# A nanobody against tetracenomycin F2 cyclase, edit by edit

The nanobody covered a mixed surface of tetracenomycin F2 cyclase: an extended loop containing prolines and a tryptophan, the helices beside it, and parts of several strands. The binder's CDR1, CDR2 and nearby framework lay mostly along the loop, while its long CDR3 also reached the helices and strands.

Target sequence: MSRLLVVSRIVPGAQGRVAQIFAESDATELPRLTGVRHRSLYYLHDLCVHLMETVAVDPDAAAEVRDNPLYQQVNERLSAHTSPYLPTWRSPRDAVAGCFYSWDAAELPVPRRIC

Starting nanobody: EVQLVESGGGVVQPGGSLRLSCAASGFTFSNYFMYWYRQAAGIERELIASILPDGSTYYVDSVKGRFTISRDNSENTMYLQMNSLRAEDTGLYYCARPRYGHFDPLDFDDDDSLYWGQGTLVTVSS

The predicted pose of the binder on its target:
Amino acid sequence: MSRLLVVSRIVPGAQGRVAQIFAESDATELPRLTGVRHRSLYYLHDLCVHLMETVAVDPDAAAEVRDNPLYQQVNERLSAHTSPYLPTWRSPRDAVAGCFYSWDAAELPVPRRIC
Amino acid sequence: EVQLVESGGGVVQPGGSLRLSCAASGFTFSNYFMYWYRQAAGIERELIASILPDGSTYYVDSVKGRFTISRDNSENTMYLQMNSLRAEDTGLYYCARPRYGHFDPLDFDDDDSLYWGQGTLVTVSS
């Protein structure tokens, strides 16, 4: 299971609309196709932090998802409410936060938090 | 559906000026970053300037101080004012827009992450 943080800008006040877009998309087969097992979204002012936990998917199947109407629709709907963080953004890689420290408590259950 | 149409290219002497336009349609223009790229012969397209929805701008060092990117959201148009043109500015100039809603868990190095116009040619020569 991999952890991925994507940083973007969010239109102030759009948190509810963005949450609804993902709730509708996550009710489809799209999370299974993209390998997403967990999604949560956080904001601080106009920053949006998107945490995903993912499993590996077949690279050929992954390449086909980009042309899937469900994937294209969710991205188009999000574009009204979010935008790249970096002015030099060219691809999704430019929005990925770098992990520079990680630690896990051995054998301690992690409390589940609900957003 | 998304359409980006550049115009304003032409031939100009060194030290001259040109203003490029990018007419946008098929999307809510005011919500998006917009980019200018250029491509010299035999070279990959390079980012030269970008403008955020709020009007904030970015320039690469080679054009900073000479080029000005701007947008008119009421006309769905982005501009590039190019002053003090040099021979090395010769190339095809493209406007571009992000294709994605800023997340993609599957592919982080995808040259298909932008919509592109057809380009407008700028030639700087004596």

All structures and outcomes here came from computation, not from measurements of binding. Residues are numbered sequentially along each chain, without an antibody numbering scheme. Each step made an edit to the binder in the best design so far and was judged against that design.

## Step 1: Y35I

Y35I, in CDR1, was predicted to be neutral. The tyrosine had hydrogen-bonded to the backbone of target W89, a residue that isoleucine only grazed. Binder F33 gained contact with W89, which may have offset the lost bond. The starting design stayed in place.

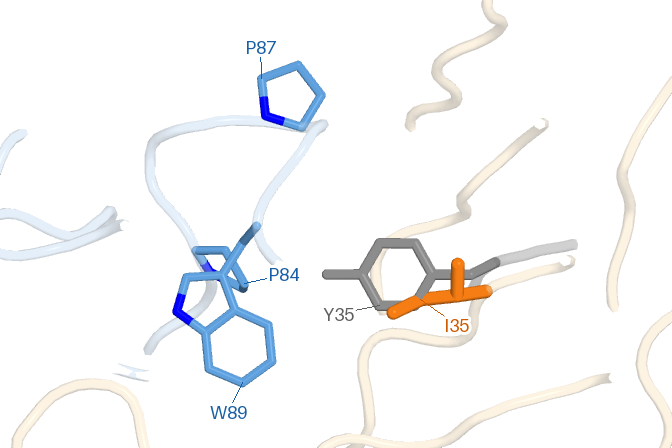
Y35I beside target P84, P87 and W89, with the old side chain in gray, the new one in orange and target residues in blue. These views use one predicted model apiece and draw its polar contacts as dashes; the text goes by what most predictions agree on, which may be fewer bonds.

## Step 2: Y35M

Y35M ranked about the same as the start and was not kept. Methionine is longer and more flexible than isoleucine, but it too lacks a hydroxyl, and it hardly reached target W89. Again binder F33 settled against that tryptophan, while the backbone of binder F108 gained a hydrogen bond to target R93.

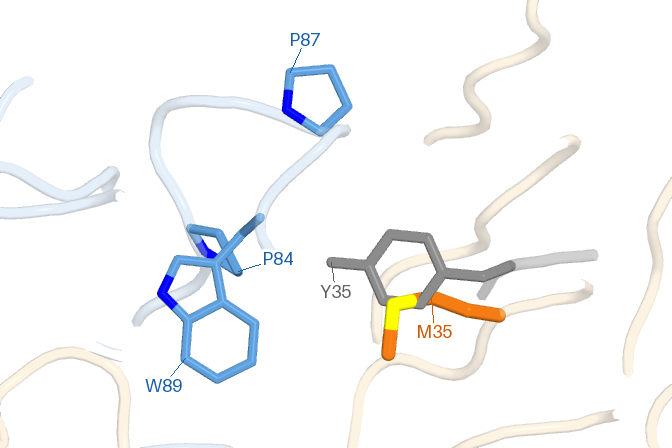
Y35M with target P84, P87 and W89.

## Step 3: G101F

With G101F in CDR3, the design ranked far better. Glycine, having no side chain, had only brushed target N75. Phenylalanine lay against target S79 in a helix and P84 in the loop. Its neighbor, binder H102, gave up contact with P84 and a hydrogen bond to the backbone of target S83, and met target L78 instead.

Aromatic rings sit well against proline, and this one probably filled space that glycine had left empty. G101F was carried forward.

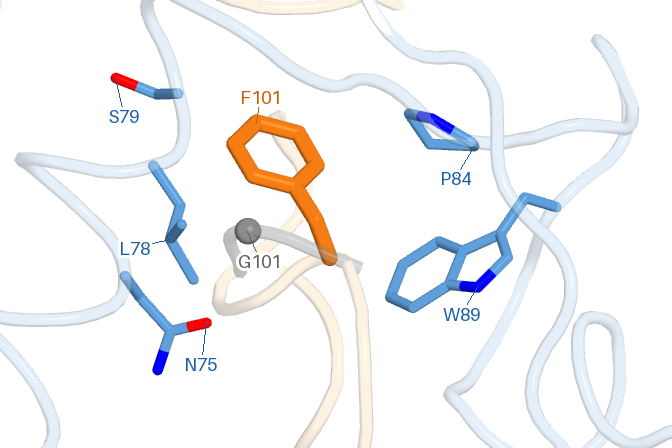
G101F among target N75, L78, S79, P84 and W89.

## Step 4: R99S

The CDR3 edit R99S was predicted to be strongly deleterious. Arginine had formed a salt bridge with target D67 and rested against target R66, despite their shared positive charge. Serine kept neither interaction and made only faint contact with target N75 and W89. Binder Y100 also lost contact with target Y71.

Arginine's reach and salt bridge apparently outweighed any repulsion, so a nearby like charge is not reason enough to remove a residue. R99 was retained.

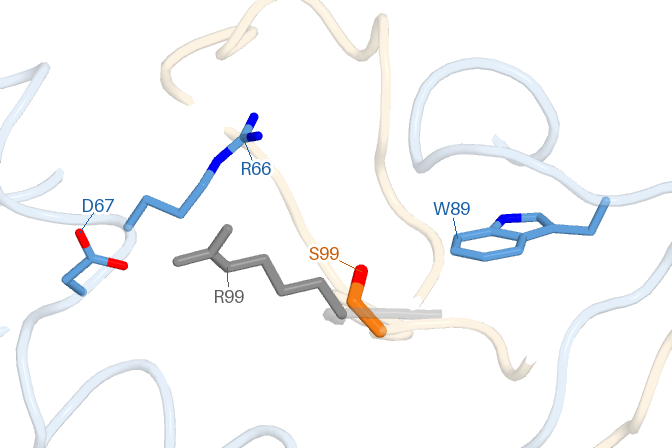
R99S near target R66, D67 and W89.

## Step 5: Y35T

Y35T was predicted to be harmless, but brought no gain and was set aside. Threonine has a hydroxyl, yet on so short a side chain it did not replace tyrosine's bond to the backbone of target W89, and it made no lasting contact with the target. Together with the isoleucine and methionine variants, this suggested that the bond was dispensable.

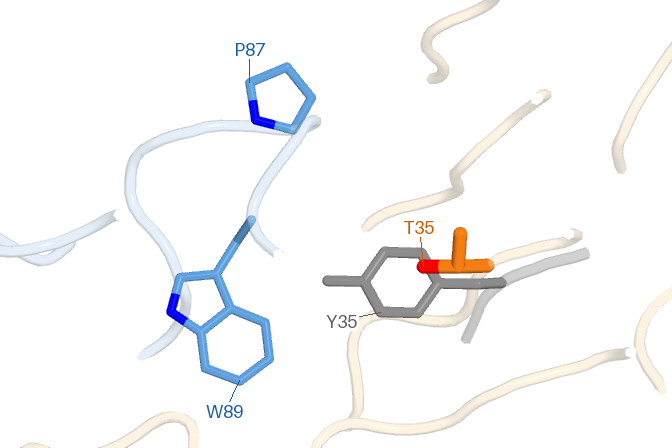
Y35T with target P87 and W89.

## Step 6: L114T

L114T, near the end of CDR3, ranked far worse and was rejected. Leucine had nestled against target W89 and R90, whereas the shorter, more polar threonine only skimmed R90. The salt bridge from binder D111 to R90 also disappeared. Leucine probably supplied nonpolar cover for the tryptophan, and it may have helped position the adjoining part of CDR3.

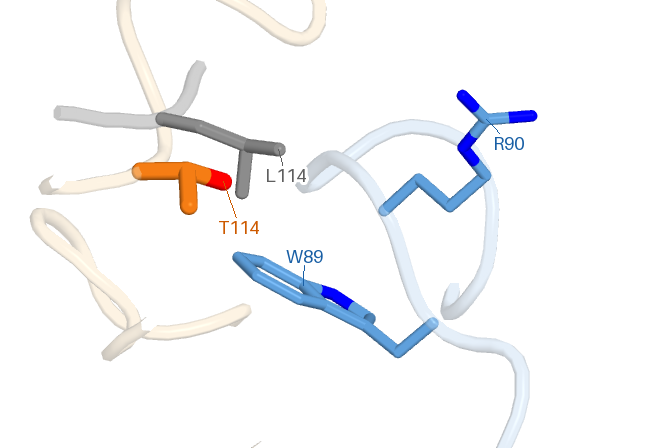
L114T beside target W89 and R90.

## Step 7: D110E

D110E, in CDR3, was predicted to be harmful. Aspartate had touched target R90, hydrogen-bonded to it through the binder backbone, and also hydrogen-bonded to target S91. Glutamate traded these interactions for a salt bridge with R90, while binder D111 lost its own bridge to that arginine. The longer acid may simply have displaced its neighbor, disturbing the fit despite the unchanged charge. D110 stayed.

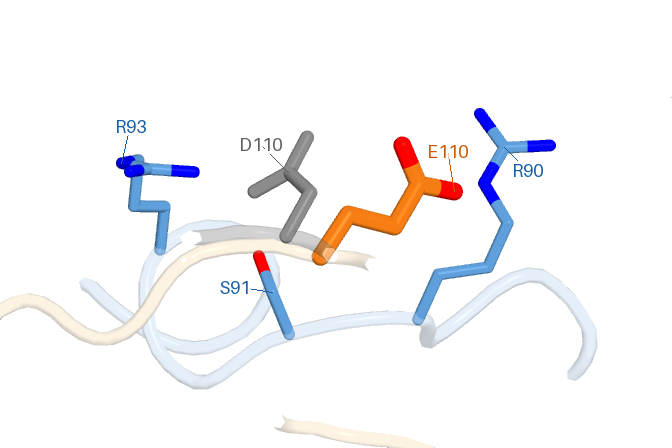
D110E with target R90, S91 and R93.

## Step 8: D111G

The neighboring edit D111G ranked far worse than the best design so far and was dropped. Aspartate's salt bridge with target R90 vanished, and glycine found no stable contact. Binder D110 also lost its packing against R90 and its hydrogen bond to target S91. The missing charge was a likely cause, although glycine's flexibility may also have loosened CDR3.

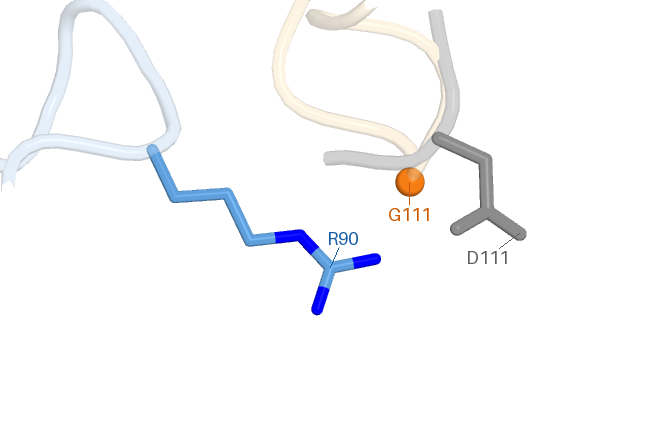
D111G and target R90.

## Step 9: F108S

F108S, in CDR3, was predicted to be neutral and was not adopted. The ring had leaned on target R66, while serine made only marginal contact with target R66, P92 and R93. Binder D104 gained a salt bridge with R66, and binder R99 no longer sat close to that like charge. These shifts may have compensated for the missing ring.

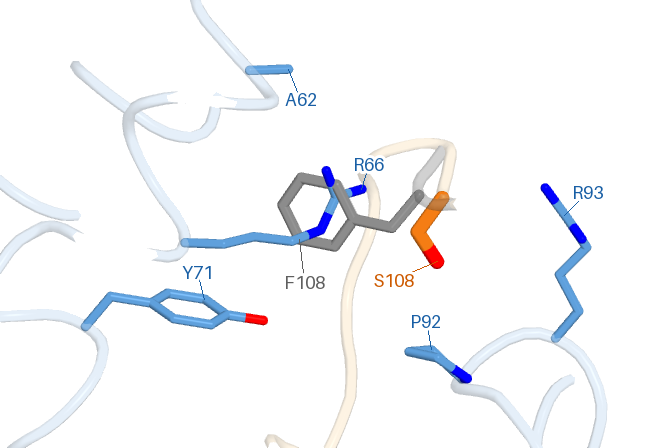
F108S among target A62, R66, Y71, P92 and R93.

## Step 10: L52Y

In CDR2, L52Y was predicted to be beneficial. Leucine had scarcely reached target P87. Tyrosine fitted against target R9, S83 and P87 and hydrogen-bonded to the backbone of target P84 and Y85.

A ring tipped with a hydroxyl plausibly suited this loop, which offered both proline surface and exposed backbone. The gain came even though binder D107 lost a salt bridge with target R93 and binder D110 lost contacts with target R90 and S91. L52Y joined G101F in the best design so far.

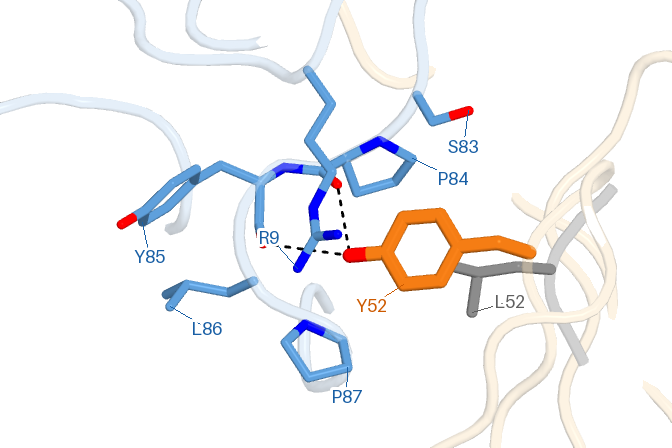
L52Y with target R9, S83, P84, Y85, L86 and P87.

## Step 11: P105I

P105I left the ranking essentially unchanged, so proline remained. This CDR3 residue had sat against target V36, M52 and T54, and isoleucine met target L4 instead. Both side chains are nonpolar, and one set of largely hydrophobic contacts seemed to serve about as well as the other.

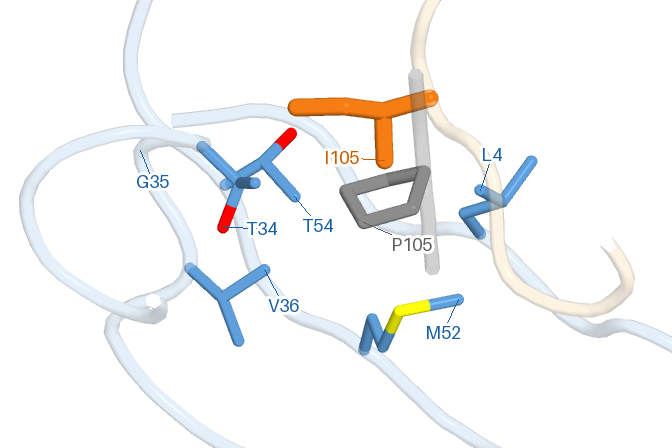
P105I near target L4, T34, G35, V36, M52 and T54.

## Step 12: Y32W

The CDR1 edit Y32W was predicted to be harmless. Tyrosine had hydrogen-bonded to target E76 and lain against target S79. Tryptophan kept the S79 contact and directed its hydrogen bond there too. Either aromatic donor appeared adequate on this helix, and the edit was not carried forward.

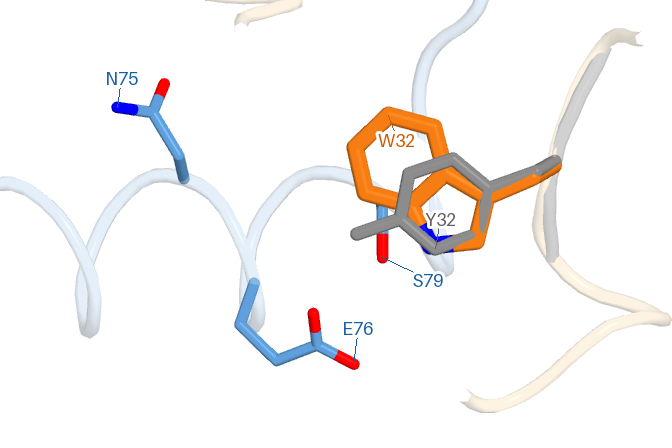
Y32W beside target N75, E76 and S79.

## Step 13: Y58F

Y58F, in CDR2, ranked level with the best design so far and was not kept. Both rings covered target P87 and T88. Because the edit removed only the hydroxyl, the result suggested that whatever this position contributed came from the ring.

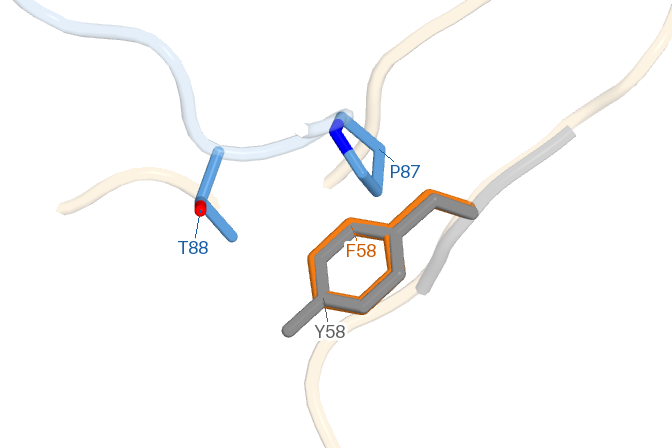
Y58F with target P87 and T88.

## Step 14: F101Y

F101Y was predicted to be neutral. By this stage the CDR3 phenylalanine contacted target S79, T82, S83, P84 and W89. Tyrosine kept all but S79 and added a hydrogen bond to the backbone of T82. A new hydrogen bond need not pay off, since a hydroxyl must give up water to form it. The shared ring probably mattered most, and F101 stayed.

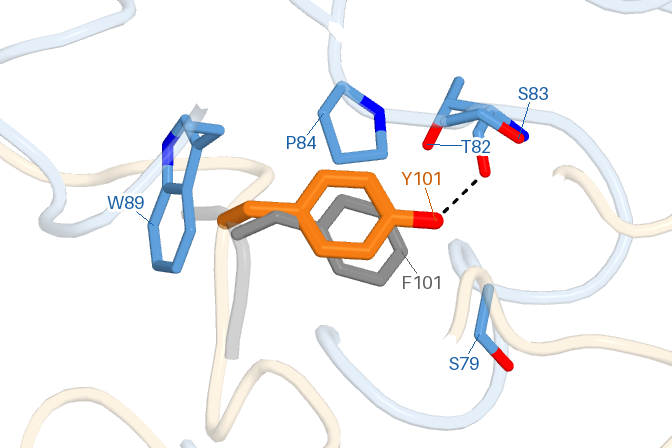
F101Y among target S79, T82, S83, P84 and W89.

## Step 15: F33I

F33I, in CDR1, ranked better and was carried forward. Isoleucine touched target P84 and P87 just as phenylalanine had, so the local contacts did not explain the gain.

Farther away, binder D107 regained its salt bridge with target R93, binder D110 regained its hydrogen bond to target S91, and binder F108 met target Y71. Binder Y35 and L106 each lost some packing. The smaller side chain may have let the nanobody seat itself differently.

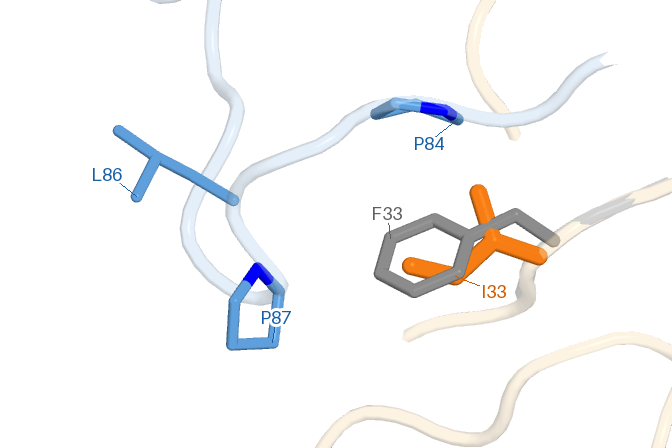
F33I beside target P84, L86 and P87.

## Step 16: F108E

The prediction for F108E, in CDR3, was neutral, and the edit was left out. Phenylalanine had contacted target R66 and Y71, with its backbone hydrogen-bonded to target R93. Glutamate only grazed R93, and binder D107 lost its salt bridge there. As with serine, the ring seemed dispensable, and an acid near arginines brought no automatic benefit.

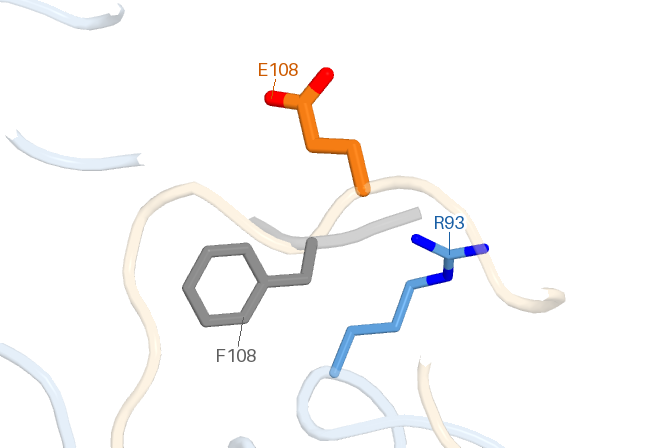
F108E near target R93, with the old binder laid onto the new pose.

## Step 17: D104E

D104E ranked about the same and was not adopted. Aspartate at this CDR3 position had rested against target P92, whereas glutamate reached target Y71. The lengthening that was predicted to be harmful at binder position 110 was tolerated here, perhaps because no polar interaction with the target was broken.

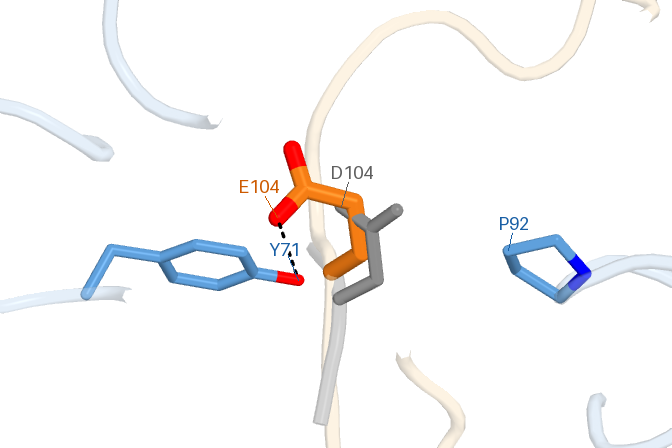
D104E with target Y71 and P92.

## The resulting design

The best design overall came from step 15 and carried F33I, L52Y and G101F. It ranked far better than the start, and its interface was predicted with confidence.

Final nanobody: EVQLVESGGGVVQPGGSLRLSCAASGFTFSNYIMYWYRQAAGIERELIASIYPDGSTYYVDSVKGRFTISRDNSENTMYLQMNSLRAEDTGLYYCARPRYFHFDPLDFDDDDSLYWGQGTLVTVSS

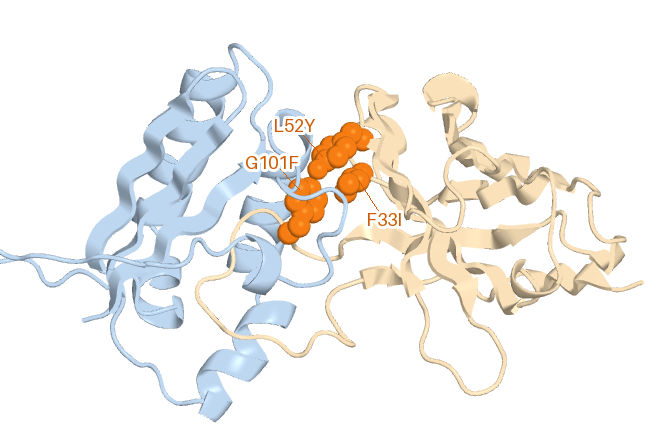
The whole final complex, with the target in pale blue, the binder in pale orange and side chains that differ from the start as orange spheres.

## What this target wants from a binder

The predictions favored close coverage of the target loop from T82 to S91. On the binder, that meant an aromatic ring at position 101, either phenylalanine or tyrosine, and a tyrosine at 52 that could pack along the loop and bond to its backbone. Isoleucine was preferred to phenylalanine at 33, and leucine to threonine at 114, against target W89 and R90.

They also favored keeping particular charges: binder R99 opposite target D67, and binder D110 and D111 near target R90. Every variant reported to lose the D111 salt bridge ranked worse, but that bridge was absent from the final interface, so D111 may also matter for the shape of CDR3.

Binder positions 32, 35, 58, 104, 105 and 108 tolerated the replacements tried, without gain. The choices to avoid, by these predictions, were glycine at 101 or 111, a short polar side chain at 99 or 114, and a longer acid at 110.